# Shaping a minibinder against MJ0978

The target is MJ0978, an uncharacterized protein from *Methanocaldococcus jannaschii*. The site combines a stretch of loops with neighbouring helices.

Target sequence: MGEIILNIRELNLKGEVYRVVNGYAKVKFEEFGVAENMIKYKFISPWIALNEKNYLEYKELDEDGKKELLEKILVGNILSMSKYLDYTVEEKLKAGLLEYEDFVVKYKGNKFIGFWGEFLVNFNIPNYLGIGRKVSKGFGSVIRVEE

Starting 79-residue binder: QSEPFNILMAYVEKQYETLKDLFEKHPEYADEILKALEEYKKVIIKLKMNVKLSDEADEELLKAQMKVVKLIQKIAASQ

In silico complex, binder last:
């Protein structure tokens, strides 16, 4: 299912980094913290949302249940990122998955479920930061979608 | 196969080059930029050595990335 998609997004990532360097969108996309309005993001690398505890639960849920579980996990991932950065989240976070899909990700002989797509959240995330598991391996990177 | 790691490394390396370019253009921030470059270089080395990483390594990467983001934001705001 989605292994080819990574190469196309790798090229787009390089272009986006060069634009940031020249001072264009640095201030606009470099905030971190609770936002007044919902902000749209997309994953530019697979989001590893699930762990061994919720993997079987996810697979048994219907589509509405899967969406609800993933939205709860997304909020939890942002709260975990905030904790790492010593940022206190003082407002309730609201998250909504838009167009998304799951697929099998193979990594070092193991299989994981990865997620691709777009989401809304009332939180500022600087471009190219990762959420979820295996961020140090490049998973879960996001960019803000304008418009 | 290029995995998400190659995307991450491309971003990390370009931010490193961004800091080097800013060092040339903004001598008033030289000490802060040099400190950030040294810290980021350590993270880049750890990532490139292909060491199996824990959740602590995820935290270390995020902290390093955020320091660079905040420094770039600070310099941009002073323009």
């Amino acid at each position: 299912m989605g292994e080819i998609i990574l190469n196309i997004r790798e090229l787009n990532l390089k272009g986006e980094v060069y634009r940031v360097v020249n001072g264009y969108a640095k201030v606009k996309f470099e905030e971190f913290g609770v936002a007044e309005n919902m902000i749209k993001y997309k994953f530019i690398s697979p989001w590893i949302a699930l762990n061994e505890k919720n993997y079987l639960e996810y697979k048994e849920l219907d589509e509405d249940g899967k969406k609800e579980l993933l939205e709860k996990i997304l909020v939890g991932n942002i709260l975990s990122m905030s904790k790492y950065l010593d940022y206190t989240v003082e407002e309730k976070l609201k998250a909504g998955l838009l167009e998304y899909e799951d697929f099998v990700v193979k990594y070092k002989g193991n299989k994981f479920i990865g997620f691709w797509g777009e989401f809304l959240v009332n939180f500022n995330i600087p471009n190219y930061l990762g959420i979820g598991r295996k961020v140090s391996k490049g998973f879960g990177s996001v960019i803000r979608v304008e418009e | 196969q290029s995995e998400p790691f190659n995307i991450l490394m491309a971003y990390v390396e370009k931010q490193y080059e961004t800091l080097k370019d800013l060092f040339e253009k903004h001598p008033e921030y030289a000490d802060e930029i040099l400190k950030a470059l040294e810290e980021y270089k350590k993270v880049i080395i750890k990532l490139k050595m292909n060491v199996k990483l824990s959740d602590e390594a995820d935290e270390e990467l995020l902290k390093a990335q955020m320091k660079v983001v905040k420094l770039i934001q600070k310099i941009a705001a002073s323009q």

All structures and outcomes here are computed predictions, and none has been confirmed by experiment. Each step alters the best design so far and is compared with it. Target residues are always marked as such; all others belong to the binder.

## Helix 1 and the target's K134–F139 loop

What does L8D+K14I do in helix 1? The variant is expected to be a weaker binder. L8 rests against target S136 and G138, whereas D8 finds no lasting partner. Position 14 trades target Y18 for target L11 and Y128. Putting a charge in place of a packed leucine is a plausible cost, though the two effects are not separated.

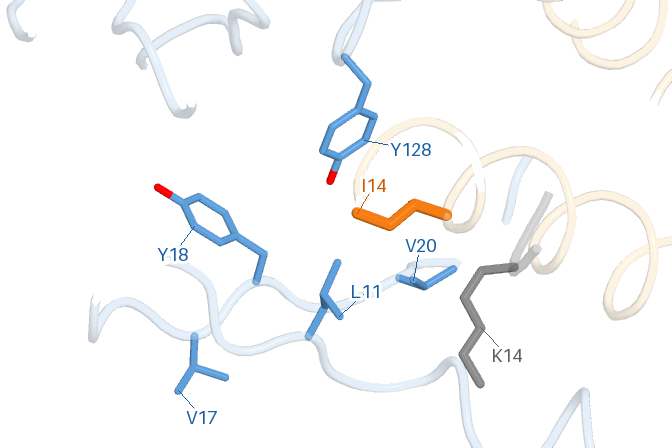
K14I near target L11, Y18 and Y128, with the old side chain gray, the new one orange and target residues blue. Here and below, any dashes link polar atoms that lie close in one sampled model; the text goes by what most predictions agree on, which may be fewer bonds.

How does L53E+D58N fare, in the loop and the helix 3 that follows it? A stronger binder is expected, and both substitutions carry forward. E53 lies against target K134 and K137, which may suit an acid better than leucine. N58 keeps the hydrogen bonds to target S136, while another moves from the backbone of target K134 to that of V135.

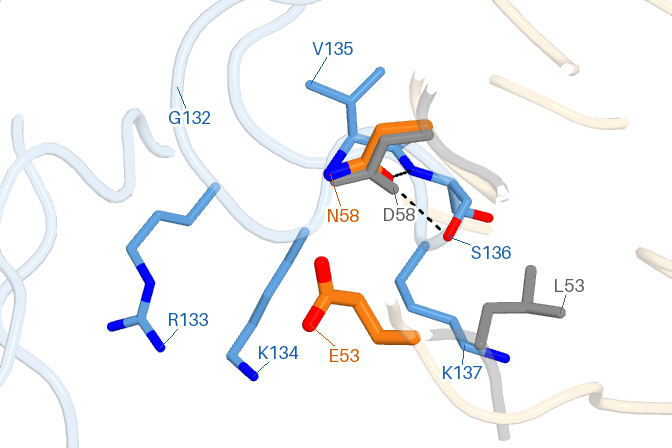
L53E+D58N beside target K134, V135, S136 and K137.

Does A10V in helix 1 matter? Expected binding stays about level, so alanine remains. The larger valine reaches target V21, but the binder shifts and T18 loses that same partner.

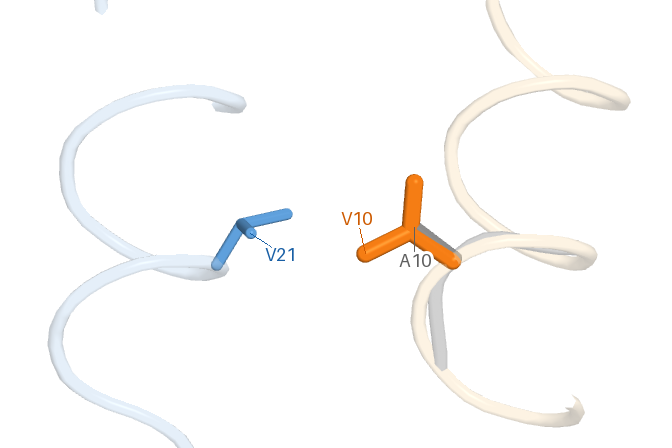
A10V beside target V21, with the old binder overlaid on the new pose.

What about N50W+E59I, in the loop and helix 3? This pair is expected to make a weaker binder. N50 hydrogen-bonds to target K108 and K137, while W50 has only a backbone bond to the latter. Position 59 meets target Y84 either way. The lost polar contact may matter, but either substitution could be responsible.

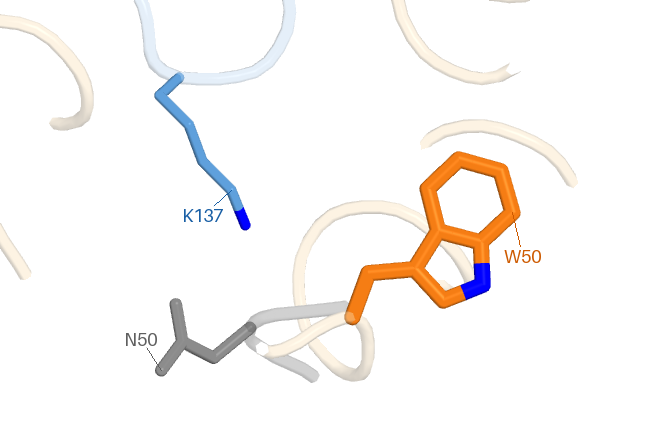
N50W near target K137, with the old binder overlaid on the new pose.

Where does L8Q+E53D lead? It leads to an expected weaker binder. Q8 gives up leucine's packing for a hydrogen bond to target S141, and D53 forms a salt bridge with target K134. Meanwhile F5, N50 and V51 lose hydrogen bonds to target K137, which may outweigh those gains.

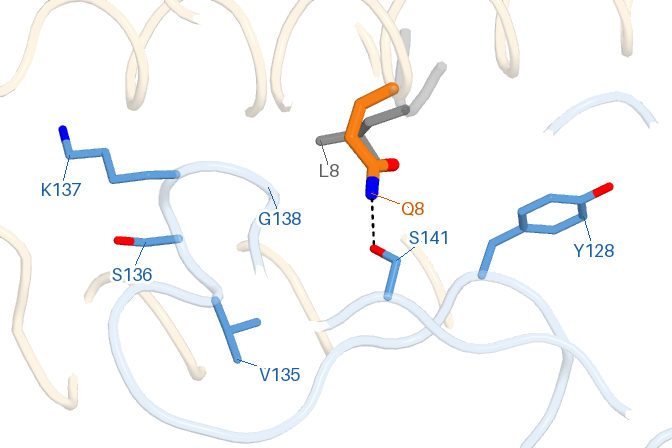
L8Q among target S136, G138 and S141.

## Helices 1 and 3

What follows from E3L+S54D, in helix 1 and the loop? Predicted binding is much the same, and neither is kept. L3 leaves target I5 for target E10, L13, K14 and V17, while position 54 has no stable partner before or after. More contacts need not mean a better design.

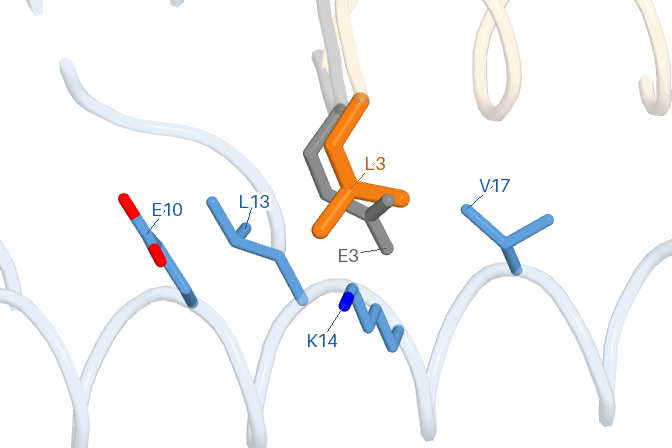
E3L near target E10, L13, K14 and V17, with the old binder overlaid on the new pose.

How does helix 3 respond to L62M? The expectation is a weaker binder. L62 sits among target M81, Y84, L85 and L129, and methionine retains only the first two. Branched leucine seems to fit this hydrophobic patch better than a flexible, unbranched chain.

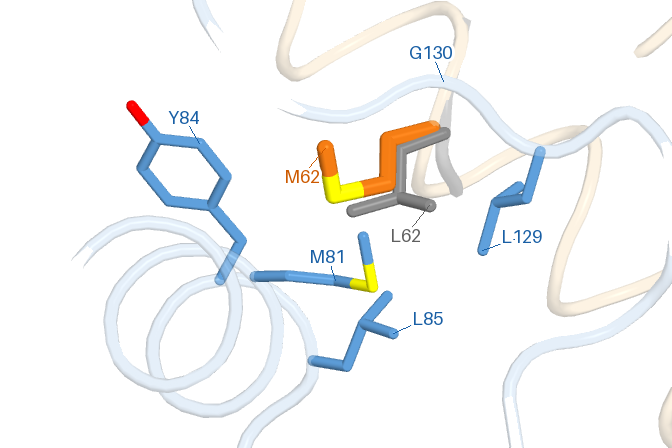
L62M beside target M81, Y84, L85 and L129.

And E3L+K14S, both in helix 1? Binding is expected to be about as strong, so the pair is left behind. L3 now meets target N12 and L13, and S14 exchanges lysine's packing against target Y18 for a hydrogen bond to the backbone of target N7.

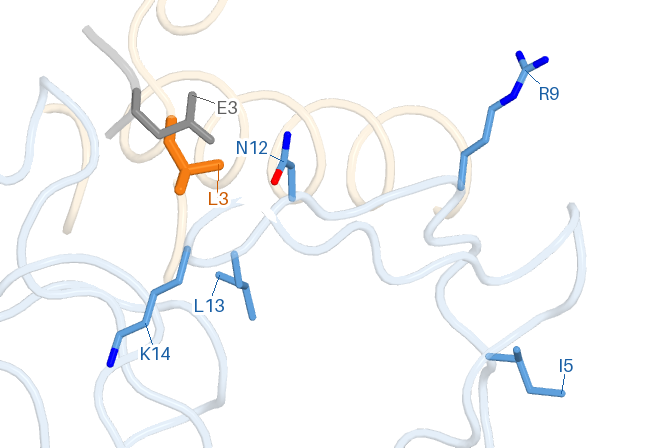
E3L near target I5, N12 and L13.

What happens with E3L+L62M? This design is expected to be a far weaker binder. L3 touches target E10, L13 and K14, and M62 again lacks target L129. Along helix 3, L61 loses target V135 and V69 loses target E30. That wider loosening may explain why the drop exceeds that of L62M alone.

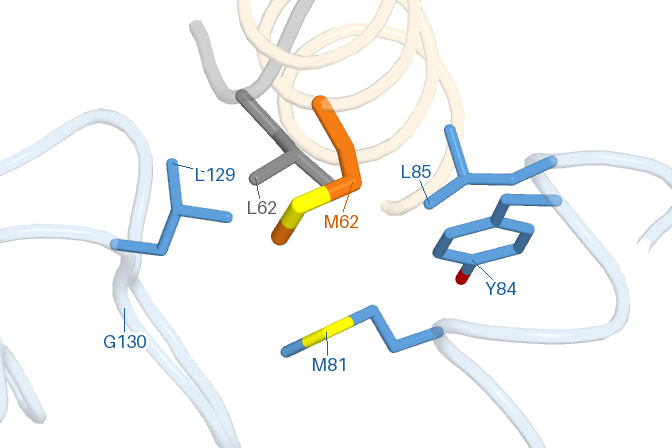
L62M with target M81, Y84, L85 and L129.

What does K14S do alone? It is expected to give a slightly stronger binder and joins the best design so far. The small serine settles against target L6 and V21 instead of target Y18. Shedding a long, charged chain may help helix 1 seat itself, although no gain appears alongside E3L.

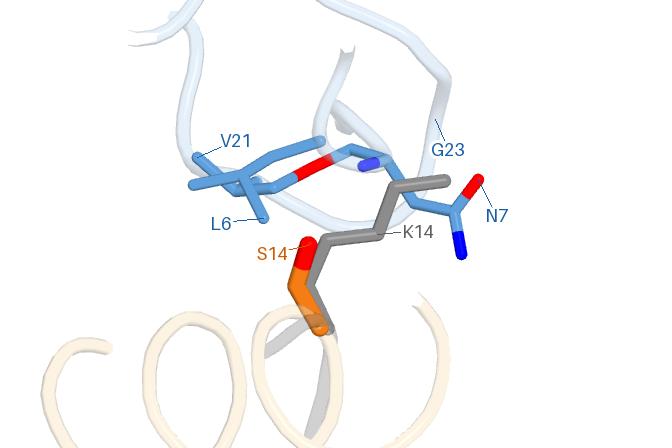
K14S near target L6 and V21, with the old binder overlaid on the new pose.

## The binder's loop and both ends of helix 3

How does E13N+E53L turn out? A weaker binder is expected. Position 13, in helix 1, has no steady partner in either form. Restoring leucine at 53 removes a salt bridge to target K134 and leaves only a glancing contact with target K137, making the lost charge the likelier cause.

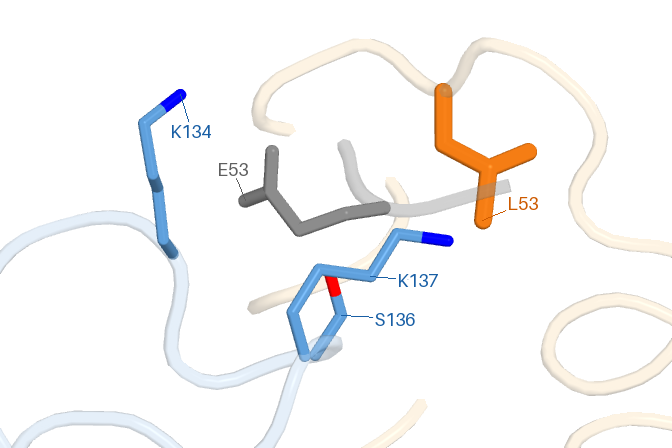
E53L beside target K134 and K137.

What if N58D restores the starting aspartate? Expected strength hardly moves, and N58 stays. Both side chains hydrogen-bond to target V135 and S136; aspartate adds the backbone of target K134, while E53 loses its packing there. This suggests that the earlier gain from L53E+D58N owes more to E53.

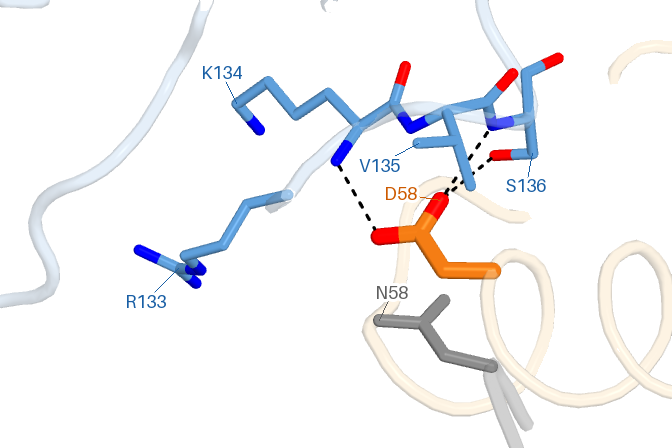
N58D against target K134, V135 and S136.

Does A76I, late in helix 3, make a difference? The variant is expected to bind about equally well and is not adopted. Alanine grazes target G2, whereas the bulkier isoleucine reaches target Y24. Losses at L61 and L62 may offset that contact.

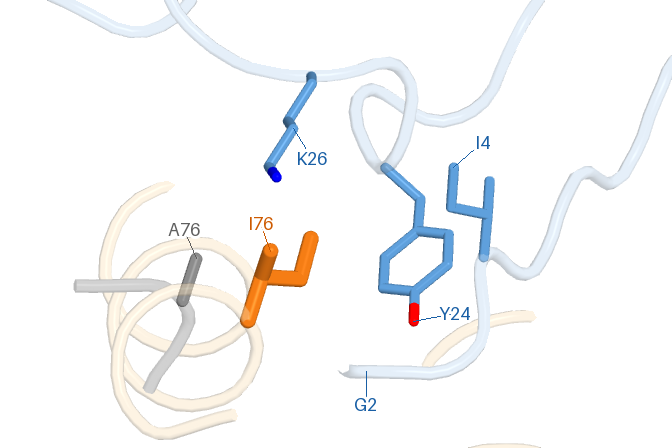
A76I near target G2, I4 and Y24.

## Around target S136 and K137

What comes of F5Q in helix 1? It is expected to be a weaker binder. Glutamine preserves both the backbone hydrogen bond and the packing with target K137, so those contacts do not explain the result. The ring may help position the binder, since L8 and L47 lose target S136 without it.

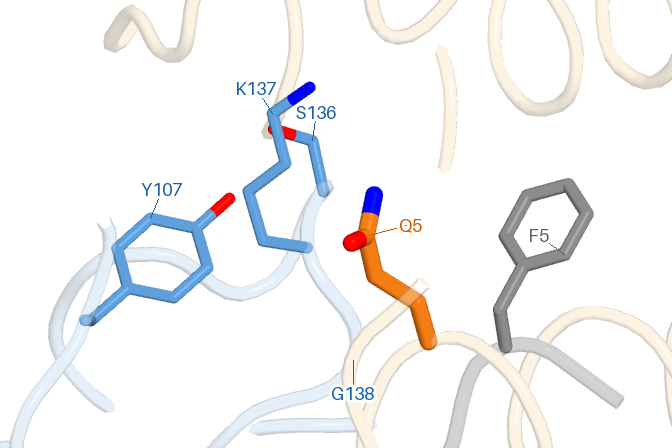
F5Q near target Y107, S136 and K137.

How does L8Q behave by itself? The design is expected to be a much weaker binder. Q8 still touches target G138 and hydrogen-bonds to the backbone of target V135, but loses target S136; nearby, P4 and F5 also lose packing. A new hydrogen bond apparently cannot replace leucine's nonpolar fit, consistent with both earlier steps that put polar residues here.

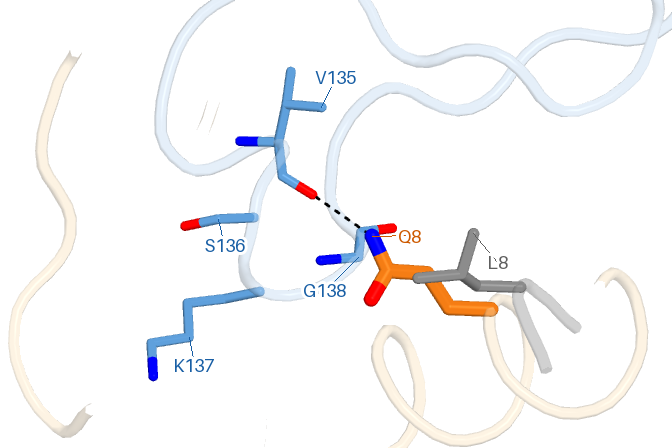
L8Q beside target V135, S136 and G138.

What is the effect of E13N+N58D? Little change in binding is expected, and neither carries forward. N13 has no regular target partner, and D58 again bonds to the backbone of target K134 through S136. E13N looks harmless here, further implicating position 53 in the result of E13N+E53L.

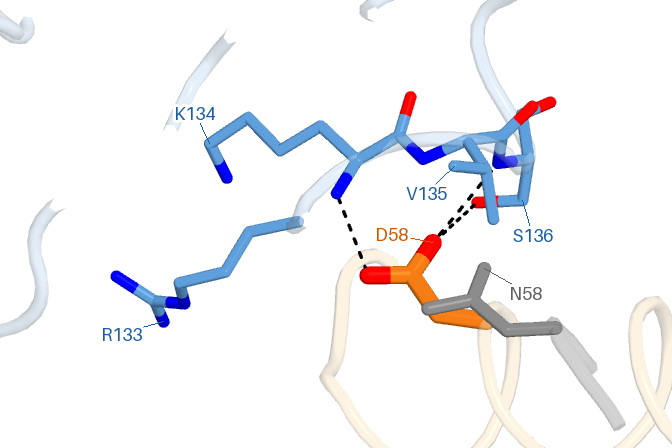
N58D with target R133 through S136.

What does L47V bring to helix 2? The result is expected to be a stronger binder and becomes the best design so far. Leucine presses on target S136, while the shorter valine only brushes target S136 and K137. L62 gains target V135, so less bulk may let helix 3 settle better, but contacts are also lost and the cause is uncertain.

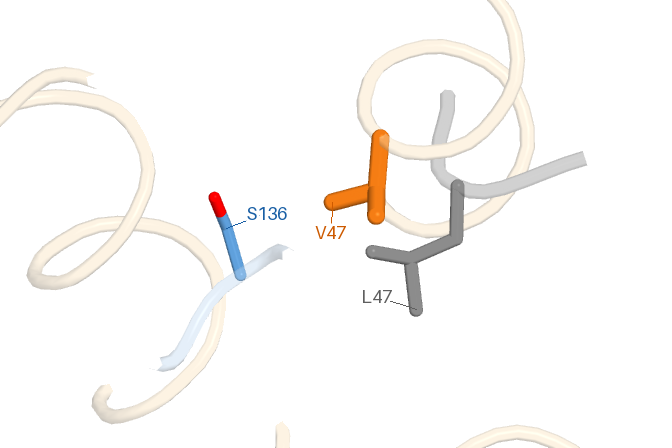
L47V next to target S136.

How does N58D+A76K play out in helix 3? The prediction is a weaker binder. A76 now rests on target I4, a contact lysine gives up to skim target F29. D58 adds its usual bond to target K134, while E59, L62 and M66 lose contacts. Lysine may suit the nonpolar spot poorly, though N58D is untested alone alongside V47.

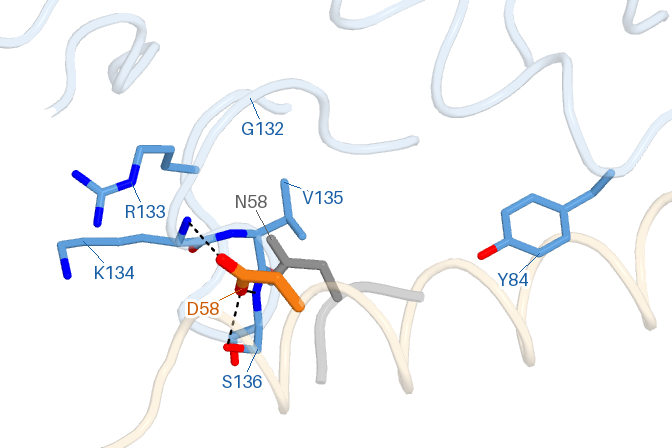
N58D near target Y84, K134, V135 and S136.

And E53M+N58D, in the loop and helix 3? This variant is expected to be a weaker binder. M53 extends beyond target K134 to target Y107, F112, K137 and F139, and D58 bonds as in earlier steps. However, L8 loses target G138 and L62 loses target V135. Broader packing may not repay the loss of glutamate's charge, though the pair shares the outcome.

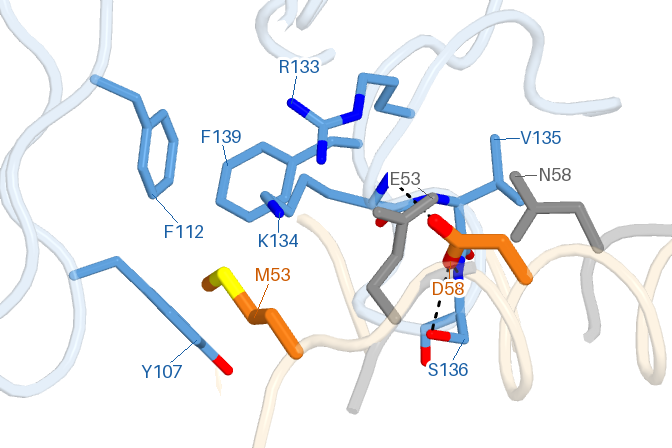
E53M+N58D among target Y107, F112, K134, S136 and F139.

## The whole interface

The best design overall carries K14S+L47V+L53E+D58N. It is expected to be a far stronger binder than the start, and its interface is predicted with confidence.

Final sequence: QSEPFNILMAYVESQYETLKDLFEKHPEYADEILKALEEYKKVIIKVKMNVKESDEANEELLKAQMKVVKLIQKIAASQ

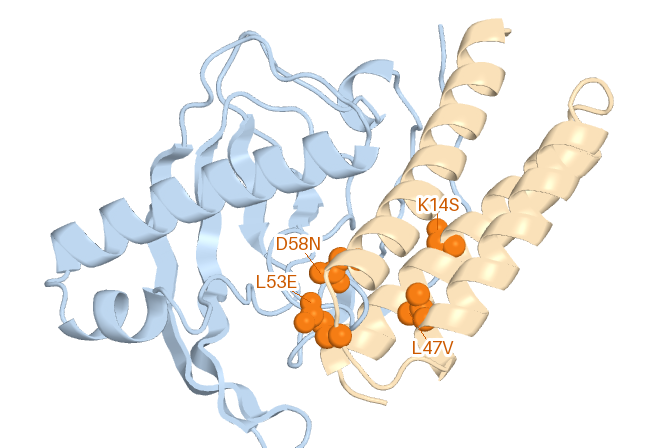
The final complex, with the target pale blue, the binder pale orange and side chains that differ from the start as orange spheres.

The predictions favor a binder that holds the target's K134–F139 loop from several sides. From helix 1, P4, F5 and L8 supply nonpolar packing, and the F5 backbone bonds to target K137. Position 53 does best as glutamate beside target K134, and position 58 hydrogen-bonds to the same loop as either asparagine or aspartate. Valine is preferred to leucine at 47, and serine slightly to lysine at 14.

Helix 3 carries the other main surface: L61, L62, M66 and V69 cover a largely hydrophobic stretch including target F32, M81, Y84, L85, P126 and V135. The predictions argue against polar residues at 8, glutamine at 5 and methionine at 62 and, less directly, against hydrophobic residues at 53. Extra nonpolar bulk at 3, 10 or 76 brings no expected gain.